# Fitting a nanobody to the strands and loops of a fimbrial protein

This site on a Pantoea fimbrial protein mixes small nonpolar side chains with polar and charged ones, spread over strands and loops. A binder must cover the nonpolar parts while compensating for the water it strips from the rest. Ours is a nanobody that approaches mainly through CDR2 and CDR3.

Target: MFSKATTLSSLLCGLLLGCLFARDAVAGDPSDRARVTVEGRILDTPCTIDPGSQEQTIRMGATPVGIIARDGAGQPVPFTVRLRDCVLQRFDRRLPDWQGLSITFDGVSDGEDFATKGAAGGVALRISDADGHRAVPGKRLPGMQLVQGDQALAFTLQLVSNHQPLVKGDYHAVIHFGISYF

Starting nanobody: EVQLVESGGGLVQPGGSLRLSCAASGRTLSDYNVAWFRQAPGQEREFVAGIFSRGNATLYADSVRGRFTNSRDNSKNTLYLQMNSLRAEDTAVYYCAASEGPPSQLPLSPGYWDYWGQGTLVTVSS

Co-folded model of the target and the binder:
Amino acid sequence: MFSKATTLSSLLCGLLLGCLFARDAVAGDPSDRARVTVEGRILDTPCTIDPGSQEQTIRMGATPVGIIARDGAGQPVPFTVRLRDCVLQRFDRRLPDWQGLSITFDGVSDGEDFATKGAAGGVALRISDADGHRAVPGKRLPGMQLVQGDQALAFTLQLVSNHQPLVKGDYHAVIHFGISYF
Amino acid sequence: EVQLVESGGGLVQPGGSLRLSCAASGRTLSDYNVAWFRQAPGQEREFVAGIFSRGNATLYADSVRGRFTNSRDNSKNTLYLQMNSLRAEDTAVYYCAASEGPPSQLPLSPGYWDYWGQGTLVTVSS
Repeated sequence: MFSKATTLSSLLCGLLLGCLFARDAVAGDPSDRARVTVEGRILDTPCTIDPGSQEQTIRMGATPVGIIARDGAGQPVPFTVRLRDCVLQRFDRRLPDWQGLSITFDGVSDGEDFATKGAAGGVALRISDADGHRAVPGKRLPGMQLVQGDQALAFTLQLVSNHQPLVKGDYHAVIHFGISYF
Repeated sequence: EVQLVESGGGLVQPGGSLRLSCAASGRTLSDYNVAWFRQAPGQEREFVAGIFSRGNATLYADSVRGRFTNSRDNSKNTLYLQMNSLRAEDTAVYYCAASEGPPSQLPLSPGYWDYWGQGTLVTVSS
């Protein structure tokens, strides 16, 4: 029989340690525990693009083929790009305040317009700013003044003839944009 | 110089509707970016809805999109805000504003707006 004080203390310590290590990762975890991974980047840019503007789906609706044949284009569909929390003062205080921005729309080109995919043929997509400047794929639109705080920029999207034979059907396109600040 | 006068405010129950009007004089509204702002007690003015001067594109604050409709009647030189499905948090003084800024750009900050009406009170309460 073990010495009660010495042997019992040794066994209790060993047994307690063994019980405490019985897959404590399982015993301590709730059933719905989640891991959060944090990553990020700090950039010297004046604005954040609103999440709703980072990914938009623009529904063009149905355009009768006769409208394209007659007018060369469908009805313009407006959309906006929202900028949030713009701060004109630079991180480097030796630099002048941010003055402006320019936006570039990019995607698969069809001449100076954007190509479509799908069954429809003889059409392309045209983006224009509110002043009527056409967004040529990969080329900057004219610069705009940058303002403090939140702002919205207006554009239109228009189905246009590309002067190939018109073919009825569905179409879609993916168009990206980027903003340069100066 | 354009002058703006709001009307149509009042007391309404939750889920109810109101239509606000902003009558302009001196200049035509079609030459301006136009907007509705609101100010609840103890809060700063916040953007509600806007119309770009060219192309008649409209913009809504997320809190009102789908419930409010902003429109402009150039023949009456009047801006309208149709407010449906009103909630208690819509209680505020509503202001009409106009800006001489670029037609392609609509600032949401009140400090970039040149002309303001006096406001009309909307109260949404049981």

Numbering is sequential along each chain, not an antibody scheme. Each mutant is built on and compared with the reference, the best design so far. However reasonable they look, all structures and binding effects here are computed, not measured.

## CDR2 and the strand face

F52W enlarges the binder's Phe52, which rests on target Thr80, Ala152, Leu153 and Ala154. The mutant is predicted to bind far more weakly. No reliable bound structure emerges, perhaps because the indole is too large for this spot.

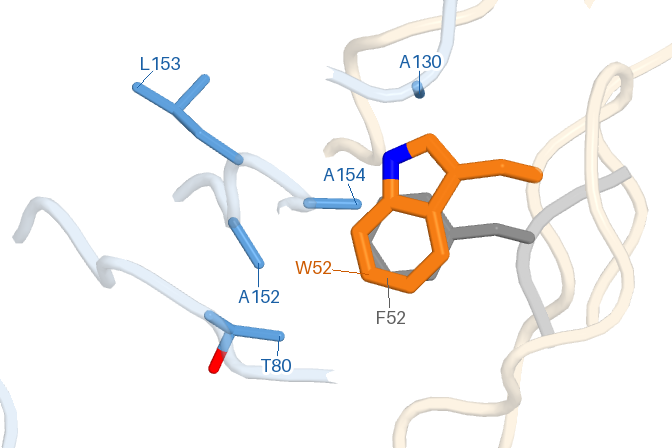
F52W beside target Thr80, Ala152, Leu153 and Ala154, with the old side chain gray, the new one orange and target residues blue. These views use one predicted model apiece and draw its polar contacts as dashes; only those that persist from model to model count as bonds in the text.

R54K/L59F changes Arg54, salt-bridged to target Asp131, and Leu59, which touches target Ala152. The pair is expected to help and becomes the reference. Lys54 only grazes target Ala130 and Asp131, while Phe59 spreads across Thr80, Arg82 and Ala152. The binder's Arg65 also no longer sits near the like-charged Arg82. Broader packing may outweigh the lost salt bridge, but neither edit is tested alone.

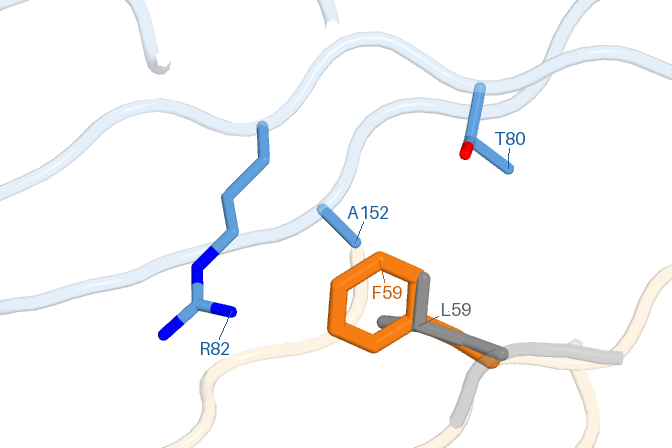
L59F with target Thr80, Arg82 and Ala152.

G55V adds a side chain where Gly55 has no steady target contact. This mutant is predicted to bind more tightly and is carried forward. Val55 meets target Ala130 and Thr156, and the binder's Ala57 now reaches target Pro78. Valine probably covers surface that glycine leaves bare.

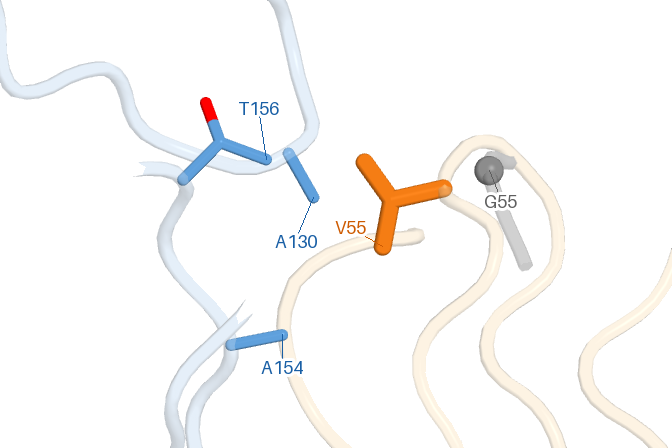
G55V with target Ala130, Ala154 and Thr156.

## CDR3 and the target loops

Y112T replaces Tyr112, which lies against target Val147 and Gln148 and hydrogen-bonds to the Gln148 backbone. It is expected to hurt badly. Thr112 keeps no steady contact, although the binder's Leu108 picks up target Arg82. Threonine is presumably too short to reach the loop.

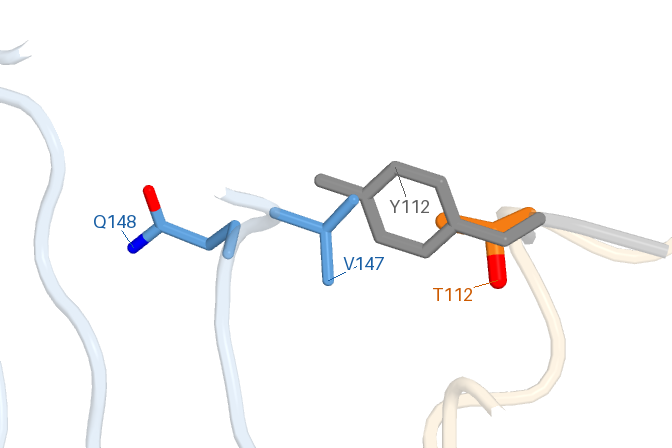
Y112T with target Val147 and Gln148.

P103Q alters Pro103, which sits against target Asp131. Predicted binding is about the same, so the reference stays. Gln103 has no lasting contact, while the binder's Lys54 forms a salt bridge with Asp131. Either these changes offset each other or neither matters much.

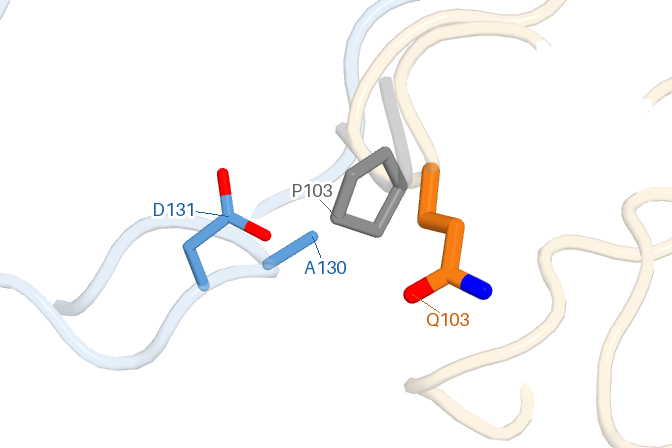
P103Q with target Ala130 and Asp131.

P107G removes the ring of Pro107, which only brushes target Val147, Asp150 and Gln151. Much weaker binding is predicted. Gly107 brushes the same residues, but the binder's Tyr112 loses both its packing and its hydrogen bond with Gln148. Proline restricts backbone rotation, so it may hold CDR3 in shape for its neighbors.

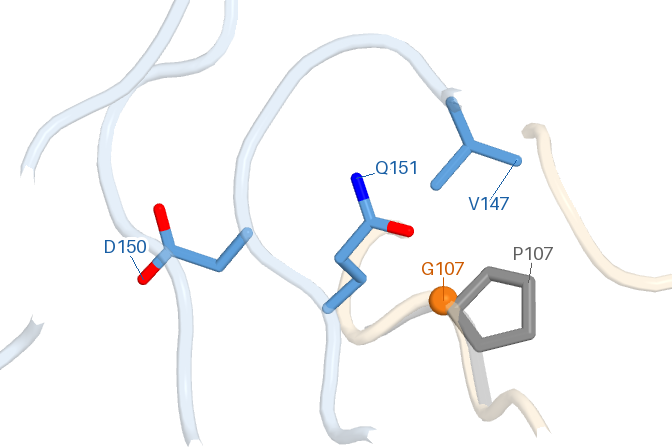
P107G with target Val147, Asp150 and Gln151.

## The Arg82 patch and the strand edge

F59W enlarges Phe59, which covers target Thr80, Arg82 and Ala152. The edit is expected to hurt considerably. Trp59 touches the same residues, so the contacts do not explain the loss.

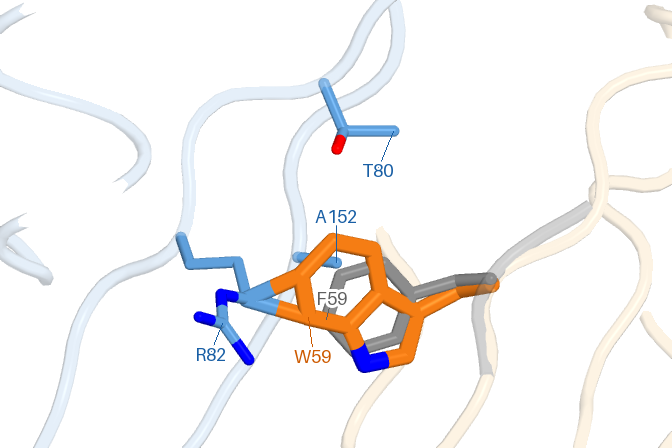
F59W with target Thr80, Arg82 and Ala152.

In L108F/S109A, the old Leu108 pairs its backbone with target Asp150 and packs against Asp150 and Gln151, while Ser109 skims target Gln148, Gly149 and Asp150. The mutant is predicted to bind far more weakly. Its placement on the target is uncertain. A bulky ring could disturb the pairing, though the lost hydroxyl may also contribute.

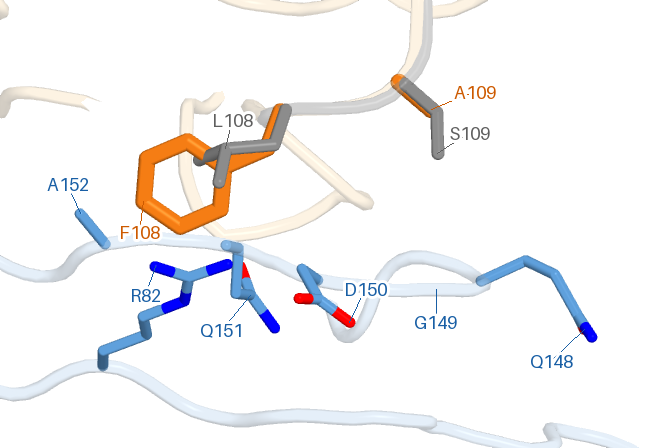
L108F/S109A overlaid on the reference pose, with target Arg82 and Gln148 through Ala152.

L106G/P107V changes Leu106, whose backbone hydrogen-bonds to that of target Ala152, and Pro107, lightly touching target Val147, Asp150 and Gln151. Together they are expected to hurt severely. No dependable complex is modelled. Glycine adds flexibility and valine lacks proline's ring, so this stretch may lose the shape needed for pairing.

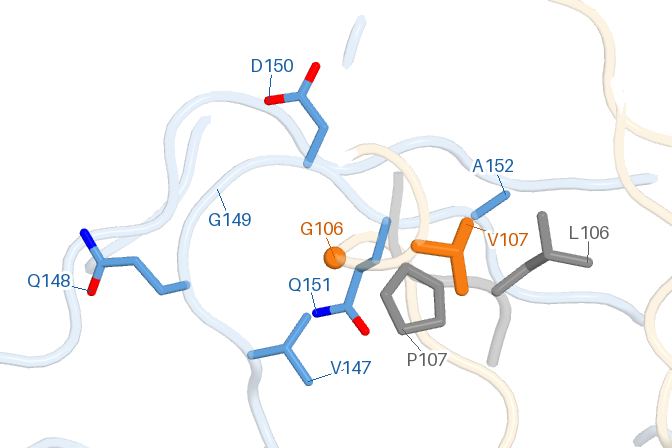
L106G/P107V overlaid on the reference pose, with target Val147 through Ala152.

## Around Ala130 and the neighboring strands

V34A/P102S changes Val34 in CDR1 and Pro102 in CDR3, neither in steady contact with the target. Tighter binding is predicted, and this becomes the reference. Ala34 stays off the interface and Ser102 just reaches target Asp131. The binder's Ser104 gains a hydrogen bond to the target's Ala130 backbone, while Phe52 loses touch with Leu153. CDR3 may settle differently, but the effect cannot be assigned to either edit.

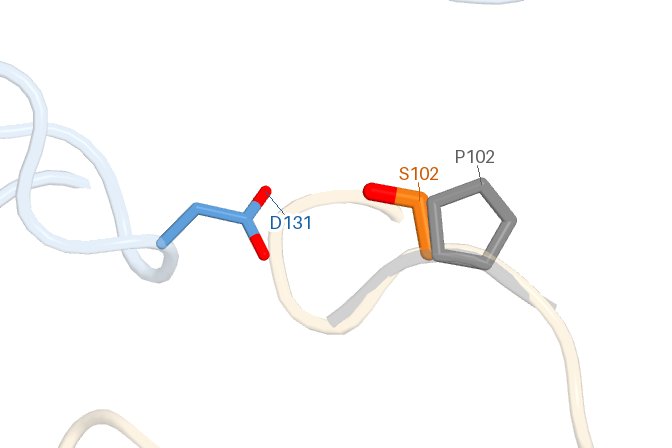
P102S with target Asp131.

A57V/L106Y enlarges Ala57, which touches target Pro78, and Leu106, backbone-paired with target Ala152. The mutant is predicted to bind much more weakly. It yields no trustworthy pose. Either larger side chain might crowd the interface or distort its loop.

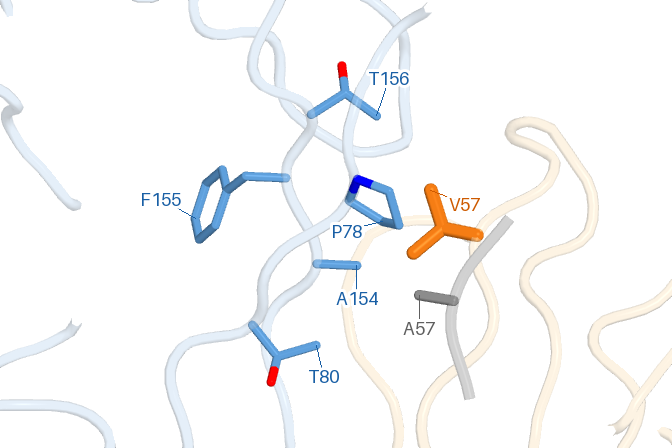
A57V with target Pro78, Thr80, Ala154 and Thr156.

V55A trims Val55, which rests on target Ala130 and Thr156. This is expected to hurt. Ala55 only skims these residues and nearby Pro78 and Ala154. The binder's Phe52 regains Leu153, but Lys54 loses Ala130, and Ser109 loses a hydrogen bond to the Gln148 backbone. As with glycine, a side chain smaller than valine seems to leave the patch underfilled.

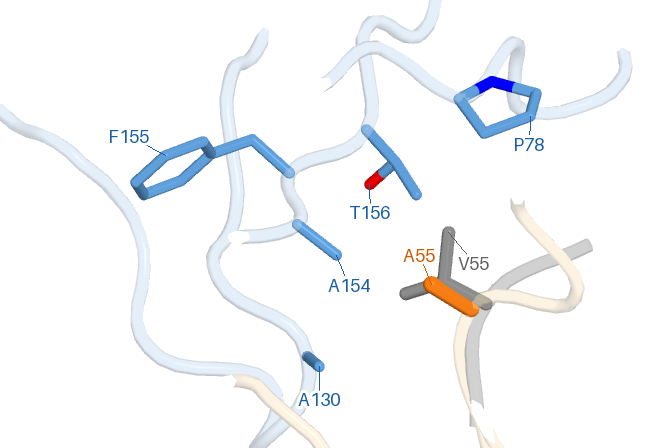
V55A with target Pro78, Ala130, Ala154 and Thr156.

F52Y/S104E alters Phe52, now on target Thr80, Ala152 and Ala154, and Ser104, which hydrogen-bonds to the target's Ala130 backbone and pairs its own backbone with Ala154. Far weaker binding is predicted. The model finds no convincing arrangement. Tyrosine may overfill position 52, as suspected for tryptophan, or glutamate may be repelled by target Asp129 and Asp131.

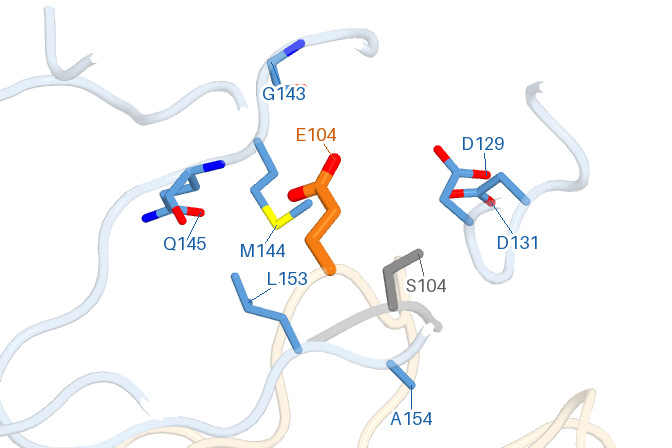
S104E overlaid on the reference pose, with target Asp129, Asp131, Met144, Leu153 and Ala154.

## Beside Arg82 and Asp131

F59H swaps the ring of Phe59, now against target Arg82 and Ala152, for an imidazole. The swap is expected to hurt greatly. His59 keeps those contacts and the binder's Phe52 regains target Leu153, so contacts alone offer no explanation. A smaller, more polar ring may be costlier to bury.

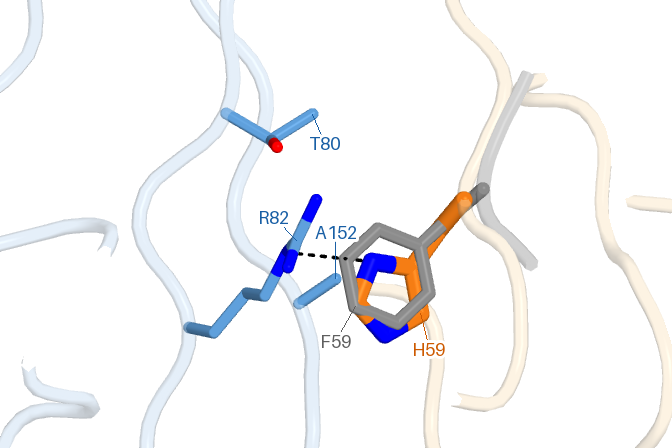
F59H with target Thr80, Arg82 and Ala152.

P103K puts a positive charge in place of Pro103, which touches target Ala130 and Asp131. It is expected to make little difference and is not kept. Lys103 touches the same residues without forming a salt bridge, and the binder's Ser102 and Ser104 gain hydrogen bonds to Asp131. Such bonds may merely replace those made with water.

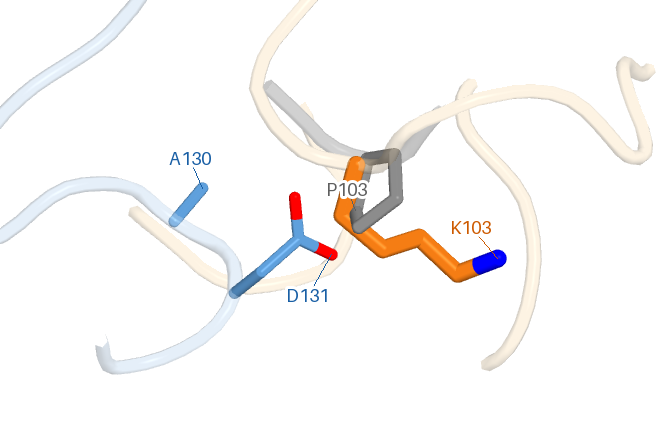
P103K with target Ala130 and Asp131.

F59T takes away the Phe59 ring that lies on target Arg82 and Ala152. This mutant is predicted to bind far more weakly. No pose can be assigned with confidence. Taken with tryptophan and histidine, threonine suggests that this patch prefers a nonpolar side chain of about phenylalanine's size.

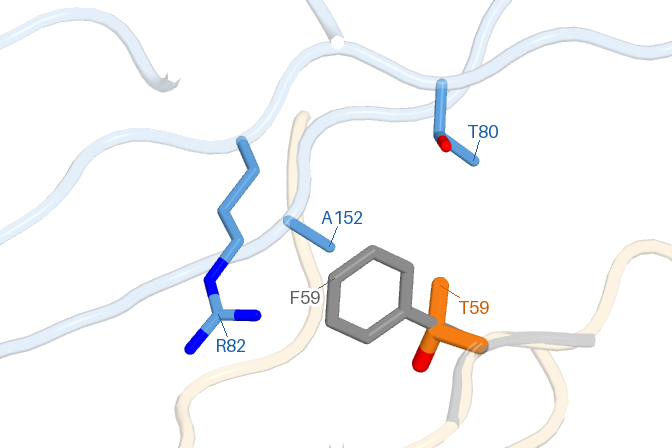
F59T overlaid on the reference pose, with target Thr80, Arg82 and Ala152.

S104T adds a methyl group to Ser104, which hydrogen-bonds to the backbones of target Ala130 and Ala154. Predicted binding is essentially unchanged, and the reference stands. Thr104 preserves both bonds and also touches target Met144 and Phe155. Retaining the hydroxyl and backbone pairing probably explains the tolerance, while the extra packing brings no evident gain.

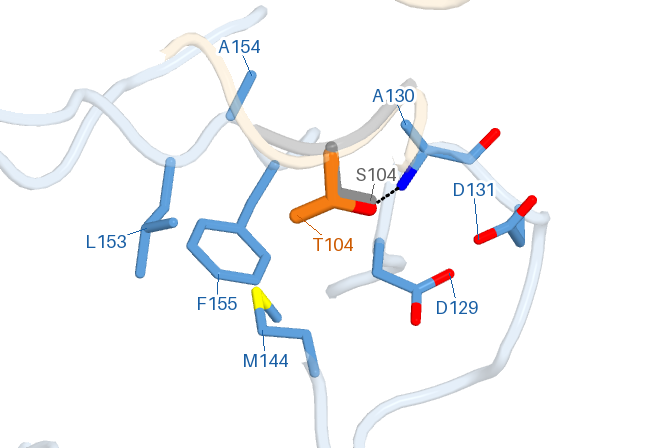
S104T with target Ala130, Met144, Ala154 and Phe155.

## What this target wants

The best design carries V34A/R54K/G55V/L59F/P102S and is predicted to bind far more tightly than the starting nanobody.

Final nanobody: EVQLVESGGGLVQPGGSLRLSCAASGRTLSDYNAAWFRQAPGQEREFVAGIFSKVNATFYADSVRGRFTNSRDNSKNTLYLQMNSLRAEDTAVYYCAASEGSPSQLPLSPGYWDYWGQGTLVTVSS

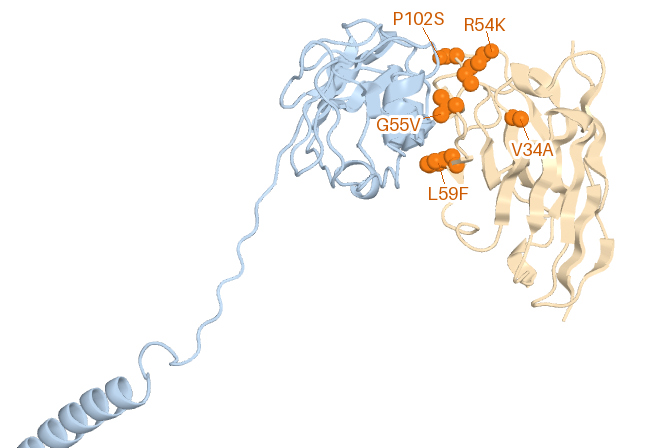
The final complex, with the target pale blue, the binder pale orange and side chains that differ from the start as orange spheres.

The predictions favor a CDR3 that pairs backbone to backbone with the target, through Ser104, Leu106 and Leu108 against target Ala154, Ala152 and Asp150. They favor proline at binder position 107, probably for shape, and tyrosine at 112 to reach target Val147 and Gln148. Position 104 accepts either serine or threonine, and 103 tolerates proline, glutamine or lysine. The binder's Gln105 hydrogen-bonds to target Gln145 and Gln151, and Asp62 forms salt bridges with target Arg82 and Arg84, but neither is tested.

In CDR2, the predictions favor closely fitted nonpolar side chains: Phe52 over target Thr80, Ala152 and Ala154, Val55 over Ala130 and Thr156, and Phe59 against Arg82 and Ala152. They disfavor tryptophan at 52 or 59, histidine or threonine at 59, and shrinking 55, 107 or 112. Extra bulk at 57, 106 or 108 and negative charge at 104 are also suspect, though seen only in paired edits. Added polar contacts with target Asp131 bring no clear predicted benefit.